Side-chain choices in a minibinder for a LacI family regulator

The target is a LacI family DNA-binding transcriptional regulator from Anaerovibrio.

Target sequence: MYTCERSLFMAVTIRDVAALAGVSPATVSRTCNNNPAISAETREKVWQAIAQLGYQVTSSGSGAADTETGPSGSRNSSGKPQTIGIIMRPQAQKGYDNPFVTRSIRGISQEAMEQNYSTIVVSGETYEQMLEYVKKLTSRQRVQGFVFLYSALEDPLISYMHEKEIPFVVIGKASAYVNDTIYVDNDNLVAGQEAANYLISLGHKRIAFVCDNISQIFAYERHAGFRLSMMQNGLDVPEEYMLYGISMPLDETSALAKLLMGSNRPTALIIVDDTVAMATLQLCHEMGLKLPEDLSIITFNNSIMVKLANPPLTTIDINSRQLGVEAASQLINLIEHPYMTATKIIVPHYLVERKSCQAPKE

Starting binder sequence: MRRRSPSARLFYRMLYSNARRSLETFRTYFPDYTPEKEREMIEFLRELADEYRAVSGDREEAEEIFEAFLKEFRSQ

This is the structural model for those sequences.
């Protein structure tokens, strides 16, 4: 049986959905009633807004109710509802195709279910929107604590939760309140070293690092591990080999294209994640580069696209599901034992060797 | 399609977006795919539907989602 939850105190209205989606309230209503005159683009915008705000949709005349993911109706021995929140990075709608997010949510949800906790996903366009929703969830004790699917510098949601003593766990290194914060991560510095060591073991000496946003702590640490390995092996890393903020889509005007066309072209790339790696492959194909013959590539986040790529990409698997399982386990333990020591948990990563790397041509 | 909780709807949208983006990339960059790559893509689409089942507990919806993904793949 579905648990019906309707609350006039949620403050989420059809007008809130309309404002977020950039359409009229009538358009939201028509979309919810599957009016065929609504364009596919408009329909997608409306459903994204509904999902983000947690708006409870009722079809005409049905009075349908909604339920939370996982076991419902569970209460701990104190009679409180048992629910944890999952915080997505703001603007995560642009990253709906990121397998880290879905695999981590699967891990969080499975662990929560085994512990008799329900889950709710929190997303939004801005930190301000998300903070308002978090305040509503916590002021009614609807949610006992949160898992962050990301780690960012100067995160106002983390500041708020720390100030209000709301339990939370971060997937990724905490950037503030480190001694008080439980986090779960890979050893990203070691993973960056292993990526570099792998390429060096094949004979590469000219290795570049490519990422879109070096301010993300995992990217910084992978870069630091790469640099440490190069230094330990006596290999130089020119400044132009450190591409910290590439903009996608890539074309012939990008810094990466210029580097690959230049006289001091690297023989291998370490690429921060699979999204950047796929854009890089596209650029390489457009430039007529043959991989792995002309350029070796190793990346992170073992998605279907790196597996099916031509060539299939050598990748470090970051064990996204297990990151989620461990984060949820730690959060629930913190909720139930609020005086526990703030632990830091390392989940192993794995090198998956495919066809995108070989010894350099001279 | 039956009404889903807000969290389940968001998770389905993420899985659907992942499937769509993967199929668009596949269509754009691998027009001469092999039967092996086709089997791998179908297995991936099954894995996405299984992720929905694991999160939602709804086997019937997960199968409907897999069939929707497969229909999208084969309609290109």
């Amino acid at each position: 049986m579905y648990t019906c939850e309707r609350s006039l105190f949620m403050a989420v209205t059809i007008r809130d959905v309309a404002a977020l989606a950039g359409v009229s309230p009538a358009t939201v209503s028509r979309t919810c009633n599957n009016n065929p005159a609504i364009s596919a683009e408009t329909r997608e915008k409306v459903w994204q807004a509904i999902a983000q705000l947690g708006y409870q949709v009722t079809s005409s005349g049905s009075g349908a109710a909604d339920t939370e993911t996982g076991p419902s109706g569970s209460r701990n021995s104190s009679g409180k509802p048992q629910t944890i929140g999952i915080i997505m990075r703001p603007q995560a709608q642009k990253g709906y195709d990121n397998p880290f997010v879905t695999r981590s949510i699967r891990g969080i949800s499975q662990e929560a279910m085994e512990q008799n906790y329900s889950t709710i996903v929190v997303s939004g366009e801005t930190y301000e929107q998300m903070l308002e929703y978090v305040k509503k969830l916590t002021s009614r004790q609807r949610v006992q604590g949160f898992v962050f699917l990301y780690s960012a510098l100067e995160d106002p949601l983390i500041s708020y939760m720390h100030e209000k003593e709301i339990p939370f766990v971060v997937i990724g290194k905490a950037s503030a309140y480190v001694n008080d914060t439980i986090y779960v991560d890979n050893d990203n510095l070691v993973a960056g070293q292993e990526a570099a060591n792998y390429l060096i073991s094949l004979g590469h000496k000219r290795i570049a690092f490519v990422c879109d946003n070096i301010s993300q702590i995992f990217a910084y640490e992978r870069h630091a591990g790469f640099r440490l390995s190069m230094m330990q092996n006596g290999l130089d890393v020119p400044e132009e080999y450190m591409l910290y903020g590439i903009s996608m889509p890539l074309d012939e005007t990008s810094a990466l294209a210029k580097l690959l066309m230049g006289s001091n072209r690297p023989t291998a790339l370490i690429i921060v994640d699979d999204t950047v790696a796929m854009a890089t492959l596209q650029l390489c194909h457009e430039m007529g580069l043959k991989l792995p013959e002309d350029l070796s590539i190793i990346t992170f986040n073992n998605s279907i696209m790196v597996k099916l790529a031509n060539p299939p990409l050598t990748t470090i698997d970051i064990n996204s599901r297990q990151l989620g399982v461990e984060a949820a386990s730690q959060l629930i333990n913190l909720i139930e034992h609020p005086y526990m020591t703030a632990t830091k948990i390392i989940v192993p990563h794995y090198l998956v060797e495919r066809k995108s790397c070989q010894a350099p041509k001279e | 399609m039956r009404r889903r909780s807000p969290s389940a709807r968001l998770f389905y949208r993420m899985l659907y977006s992942n499937a769509r983006r993967s199929l668009e990339t596949f269509r754009t960059y691998f027009p001469d795919y092999t039967p092996e790559k086709e089997r791998e893509m179908i297995e991936f689409l099954r894995e996405l539907a299984d992720e929905y089942r694991a999160v939602s507990g709804d086997r019937e919806e997960a199968e409907e989602i897999f069939e929707a993904f497969l229909k999208e793949f084969r309609s290109q």

All structures here are predicted, and every verdict on binding is computed from them rather than measured.

What does valine in place of Ala54 do, where the binder's second helix meets the target's Gln110? The design ranks far better, and this becomes the baseline. Valine keeps that contact and also reaches the target's Arg106. Its extra methyl groups probably fill space against the carbon-rich stems of these polar side chains.

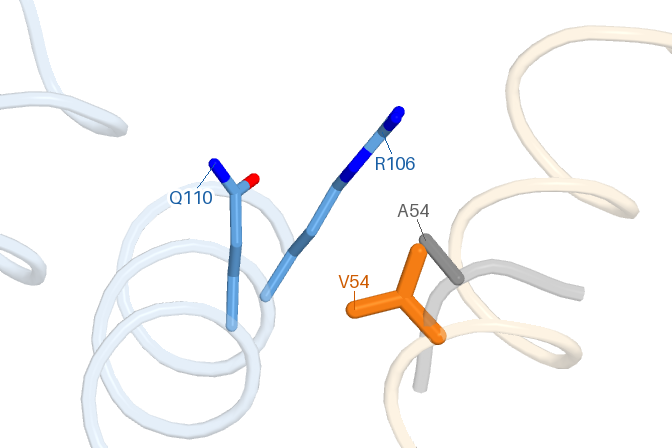
Valine in place of Ala54 beside the target's Arg106 and Gln110, with the old side chain gray, the new one orange and target residues blue. Here and below, any dashes link polar atoms that lie close in one sampled model; a bond that most other predictions lack is treated as absent in the text.

Leu15, in the binder's first helix, rests on the target's Thr102. How does tyrosine in its place fare? Predicted affinity is much lower, so leucine stays. Tyrosine still touches Thr102, but the binder shifts and its Phe11 comes away from the target's Thr102 and Ile105. The bulky ring seems to push a neighbor out of position.

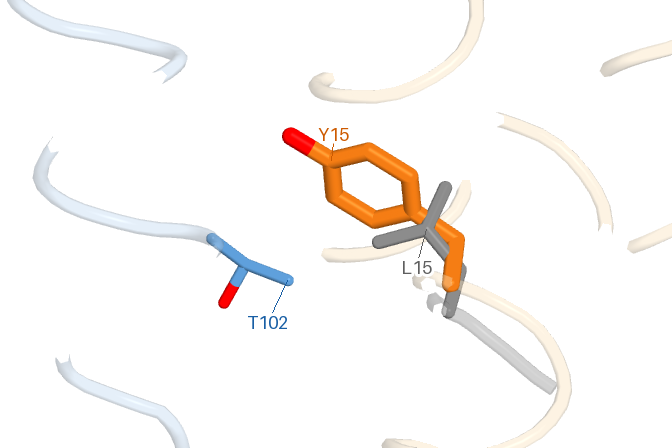
Tyrosine in place of Leu15, with the target's Thr102.

Also in the first helix, Arg21 forms a salt bridge with the target's Asp97. What happens with lysine in place of Arg21? The replacement is predicted to be tolerated, with no real gain, and the baseline stands. Lysine lies against Asp97 without the salt bridge, which suggests that this pairing is dispensable, at least while a long, positive side chain remains.

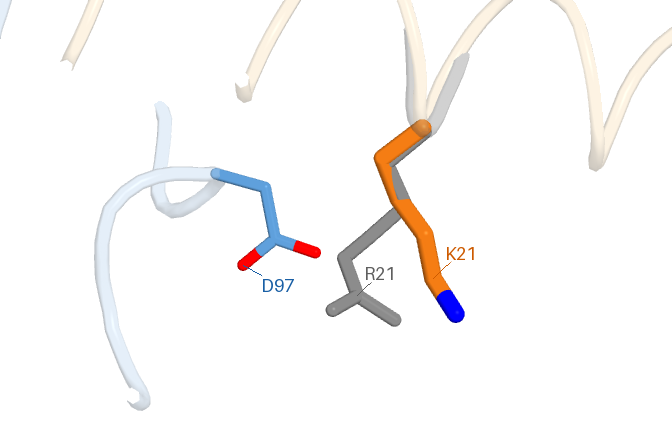
Lysine in place of Arg21, with the target's Asp97.

The next step puts arginine in place of Ser17, which touches the target's Tyr96 and Asp97, and tryptophan in place of Asp50, which grazes its Arg106. How does the pair rank? It ranks far worse and is dropped. The binder can no longer be placed with confidence. Either large side chain could crowd the interface, but their effects cannot be separated.

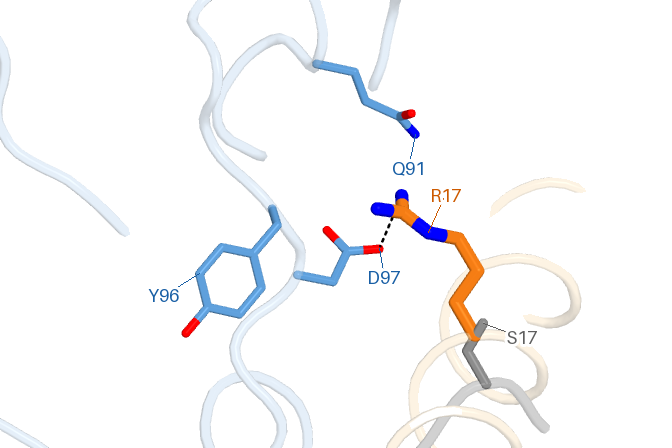
Arginine in place of Ser17, with the target's Gln91, Tyr96 and Asp97.

In the first helix, Phe11 sits against the target's Thr102 and Ile105, while Lys37 in the second hydrogen-bonds to the backbone of the target's Leu308. What follows from tyrosine in place of Phe11 and glutamate in place of Lys37? Together they are predicted to be severely damaging, and neither is kept. No reliable binding arrangement emerges. Tyrosine brings a hydroxyl to a largely nonpolar contact, and glutamate cannot donate a hydrogen bond as lysine does, so either could be responsible.

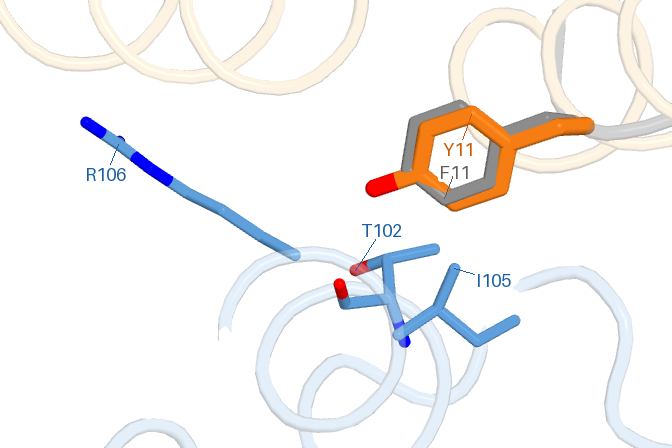
Tyrosine in place of Phe11, with the target's Thr102, Ile105 and Arg106.

What about histidine in place of Phe11, alone, at that same contact with Thr102 and Ile105? The binder is predicted to bind far more weakly, so phenylalanine remains. Its position on the target is again uncertain. This single replacement suggests that the patch needs a hydrophobic ring, and that a smaller, polar one is a poor substitute.

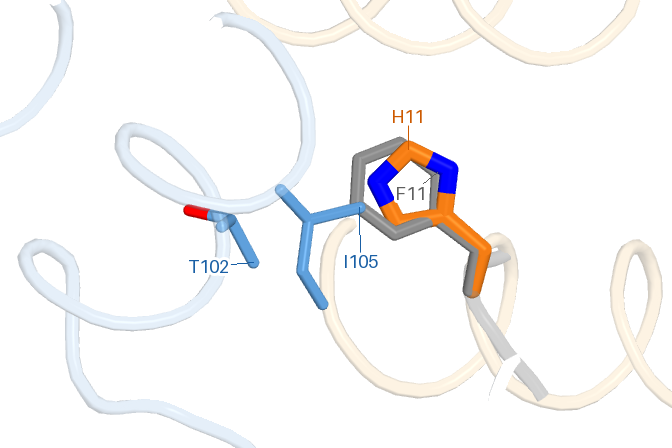
Histidine in place of Phe11, with the target's Thr102 and Ile105.

Arg13 of the first helix only brushes the target's Tyr96, and Leu15 leans on its Thr102. What is the effect of lysine in place of Arg13 with methionine in place of Leu15? The pair is predicted to diminish binding and is set aside. Lysine settles against Tyr96, but methionine hardly reaches Thr102. As the binder moves, its Met14 also leaves Thr102 and its Lys37 loses the backbone hydrogen bond. Leucine's compact shape may fit best here, though the lysine could share the blame.

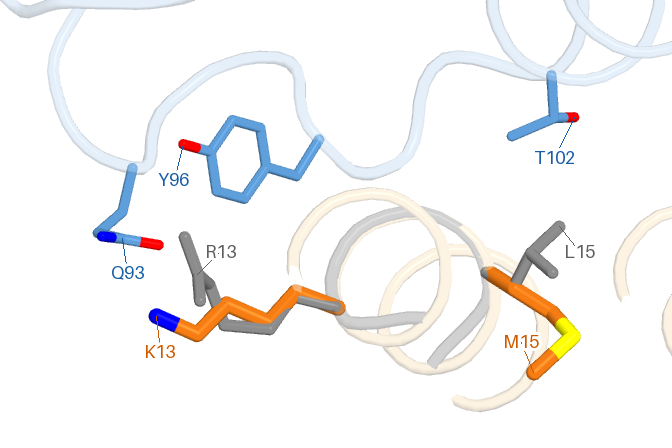
Lysine in place of Arg13 and methionine in place of Leu15, with the target's Gln93, Tyr96 and Thr102.

Like Arg21 with the target's Asp97, Glu40 in the second helix makes a salt bridge, in its case with the target's Lys307, and it also touches Leu308. What comes of threonine in place of Arg21 and arginine in place of Glu40? The result ranks far below the baseline and is discarded. The prediction finds no dependable placement for the binder. Both charge pairs are removed and a positive side chain is put near Lys307, a plausible cause that cannot be assigned to one replacement.

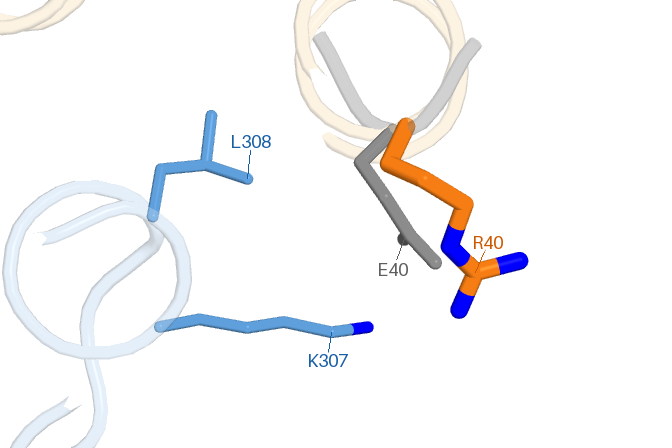
Arginine in place of Glu40, with the target's Lys307 and Leu308.

At the end of the first helix, Tyr29 hydrogen-bonds to the target's Gln282, and Phe30 in the following loop contacts the target's Met278, Ala309 and Asn310. How do histidine in place of Tyr29 and tyrosine in place of Phe30 compare? Predicted affinity is lower, and the baseline is unchanged. Tyr30 keeps phenylalanine's partners, but His29 makes no lasting contact, and the shifted binder loses the Lys37 hydrogen bond. Histidine's shorter reach is a possible explanation, although this step does not isolate it.

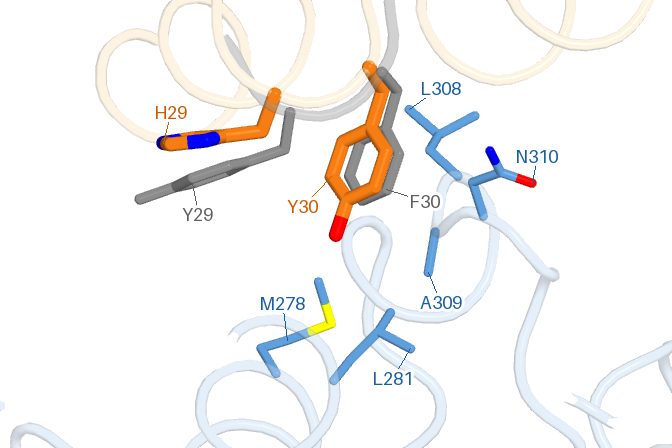
Histidine in place of Tyr29 and tyrosine in place of Phe30, with the target's Met278, Leu281, Leu308, Ala309 and Asn310.

Now consider histidine in place of Arg21, the partner of the target's Asp97, with tyrosine in place of Val54, which lies against the target's Arg106 and Gln110. Which way does the ranking go? The design ranks worse, so both earlier residues stay. Histidine hydrogen-bonds to Asp97, while tyrosine holds Arg106 but misses Gln110. The binder shifts, drawing its Met14 off the target's Thr102 and its Val55 off Ile105. Tyrosine may overfill a space suited to valine, though histidine may also contribute.

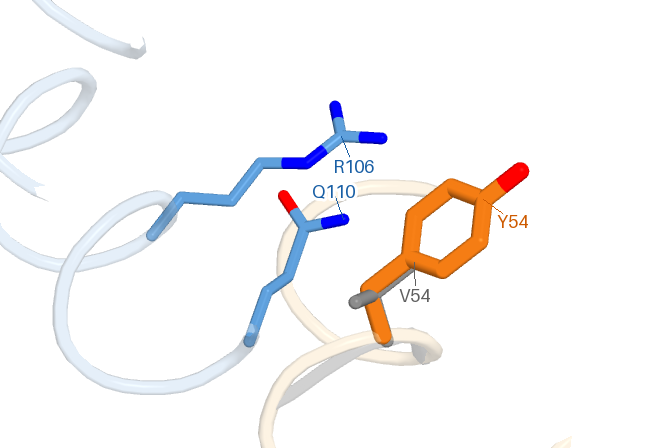
Tyrosine in place of Val54, with the target's Arg106 and Gln110.

Glu40 pairs with the target's Lys307, and both it and the neighboring Met41 meet the target's Leu308, methionine only faintly. What do phenylalanine in place of Glu40 and glutamine in place of Met41 bring? This variant is predicted to bind more weakly and is not carried forward. Phenylalanine lies on Leu308 and glutamine skims it, but the salt bridge and the Lys37 hydrogen bond are gone. The nonpolar contact apparently does not make up for the combined disturbance.

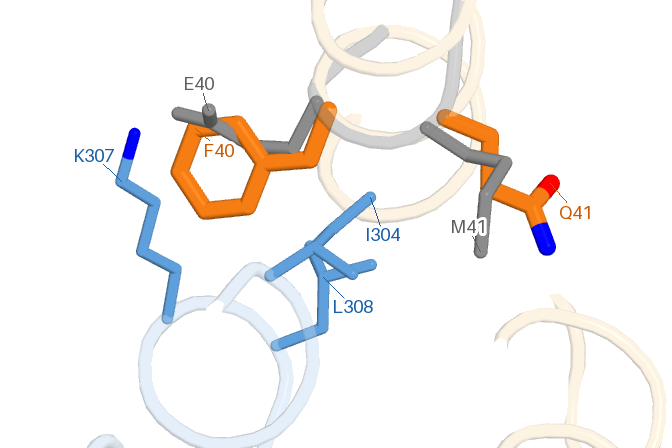
Phenylalanine in place of Glu40 and glutamine in place of Met41, with the target's Ile304, Lys307 and Leu308.

Met14 reaches from the first helix in among the target's Met88, Tyr96, Thr102 and Ile105. How does tyrosine in place of Met14 do? It is predicted to be highly damaging, and methionine is retained. The modelled complex becomes too uncertain to read contacts from. Flexible methionine can probably bend to fit this mostly hydrophobic pocket, where a rigid ring with a hydroxyl cannot.

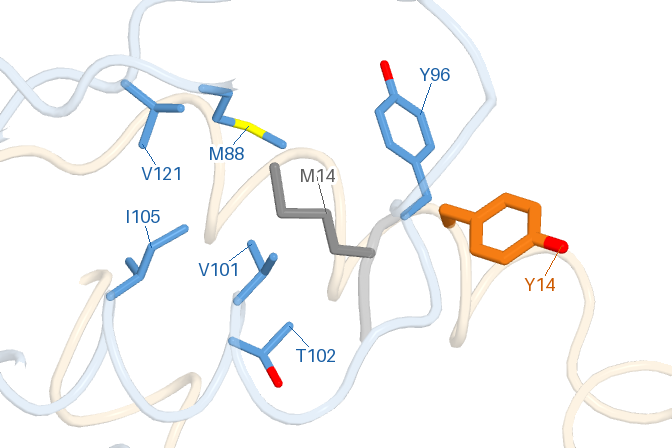
Tyrosine in place of Met14, with the target's Met88, Tyr96, Val101, Thr102, Ile105 and Val121.

Glu51, in the second helix, touches the target's Arg106 without forming a salt bridge. What changes with aspartate in place of Glu51? The replacement is predicted to boost binding greatly and joins Val54 in the baseline. The binder repositions, and aspartate forms salt bridges with the target's Arg106 and Arg321. The charge is the same, so the shorter side chain probably holds it at a more suitable distance from the arginines.

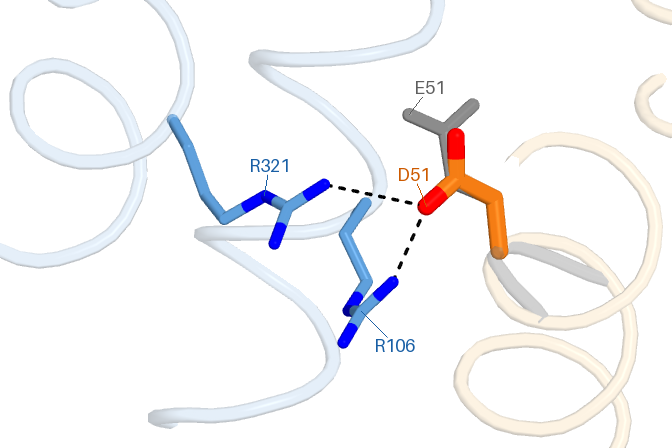
Aspartate in place of Glu51, with the target's Arg106 and Arg321.

Asn18 in the first helix now hovers at the edge of contact with the target's Tyr96, Asp97, Pro99 and Thr102, while Phe44 in the second rests on the target's Ile304. What is the verdict on isoleucine in place of Asn18 and histidine in place of Phe44? The pair is predicted to be advantageous, and both enter the baseline. Isoleucine fits against Asp97, Asn98, Pro99 and Thr102, and histidine keeps Ile304. In the shifted complex, the binder's Ser22 meets the target's Met305, Lys37 bonds to the backbone of Lys307, and Glu40 gives up its salt bridge. Closer packing at position 18 is a plausible source of the gain, but neither replacement is tested alone.

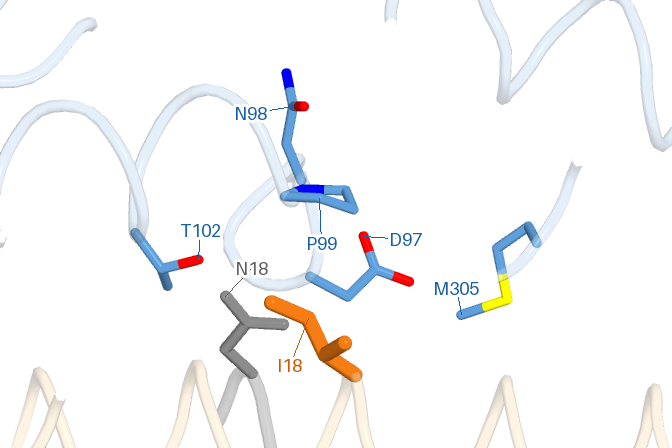
Isoleucine in place of Asn18, with the target's Asp97, Asn98, Pro99, Thr102 and Met305.

Glu40 is left with only a glancing contact to the target's Ile304. What does isoleucine in place of Glu40 do here? Predicted affinity is essentially unchanged, and the baseline keeps glutamate. Isoleucine reaches the target's Leu308, but the binder slides, parting its Ile18 from Pro99 and its Ser22 from Met305. Gains and losses may cancel, and a negative charge seems unnecessary in this arrangement.

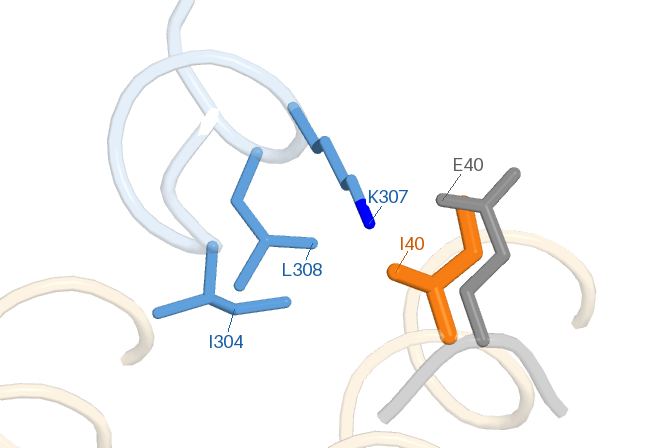
Isoleucine in place of Glu40, with the target's Ile304, Lys307 and Leu308.

Arg3, in the binder's N-terminal tail, has no consistent partner on the target. How does proline in place of Arg3 rank? It ranks about level with the baseline and is not adopted. Proline finds no stable contact either, so the position probably matters little. The binder's distant Tyr29 loses touch with the target's His285, for no evident reason.

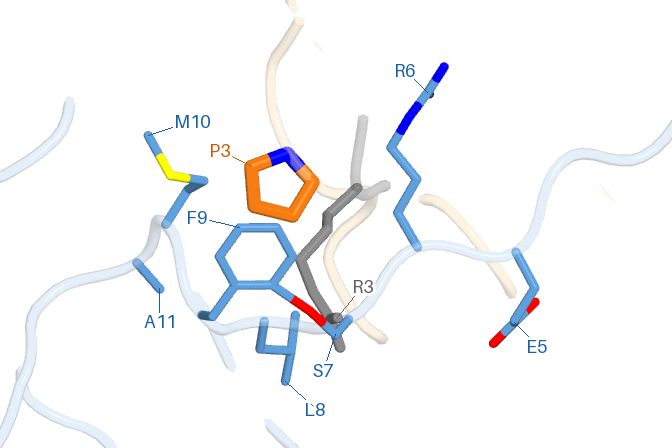
Proline in place of Arg3, with the target's N-terminal stretch from Glu5 to Ala11.

And what of arginine in place of Glu40 on its own, where glutamate just brushes the target's Ile304? It is predicted to diminish binding, so glutamate stays. Arginine comes to the fringe of the target's Lys307, the binder's Lys37 loses its bond to that residue's backbone, and Ser22 leaves Met305. Since uncharged isoleucine is tolerated, repulsion from the added positive charge is a likelier cause than loss of the acid.

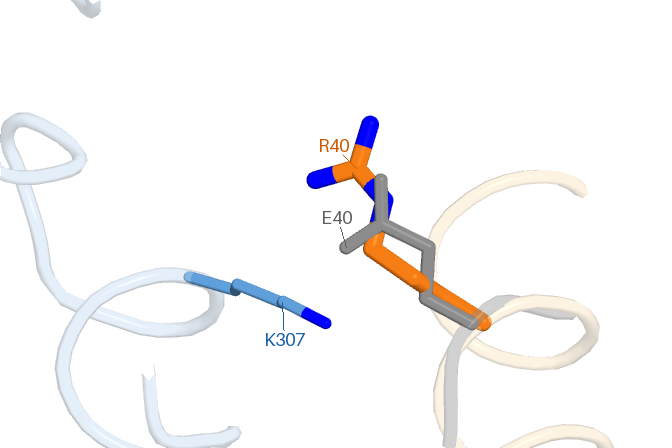
Arginine in place of Glu40, with the target's Lys307.

The best design overall has isoleucine in place of Asn18, histidine in place of Phe44, aspartate in place of Glu51 and valine in place of Ala54. It ranks far better than the start, and its interface is predicted with confidence.

Final binder sequence: MRRRSPSARLFYRMLYSIARRSLETFRTYFPDYTPEKEREMIEHLRELADDYRVVSGDREEAEEIFEAFLKEFRSQ

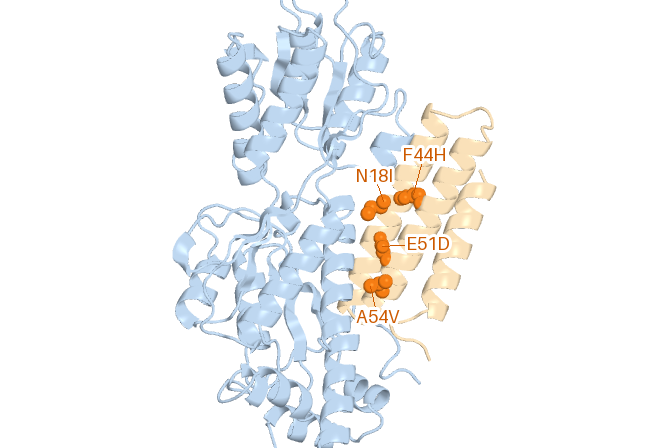
The final complex, with the target pale blue, the binder pale orange and the side chains that differ from the start shown as orange spheres.

Against this target, the predictions favor a closely fitted hydrophobic face on the binder's first helix: Phe11, flexible Met14 and Leu15 on the patch formed by the target's Met88, Tyr96, Thr102 and Ile105. Ile18 extends that face toward the target's Pro99, though its benefit is seen only together with His44. At position 21, either arginine or lysine suits the target's Asp97.

On the second helix, the predictions favor a short acid at position 51 and a small branched side chain at 54, both against the target's Arg106. Asp51 keeps that salt bridge in the final model, though not the one to Arg321. Lys37 also looks worth preserving, since several lower-ranked variants lose its hydrogen bond to the target backbone around Lys307 and Leu308. The clearest things to avoid are a polar ring at binder position 11, a bulky tyrosine at 14 or 15, and a positive charge at 40 near the target's Lys307.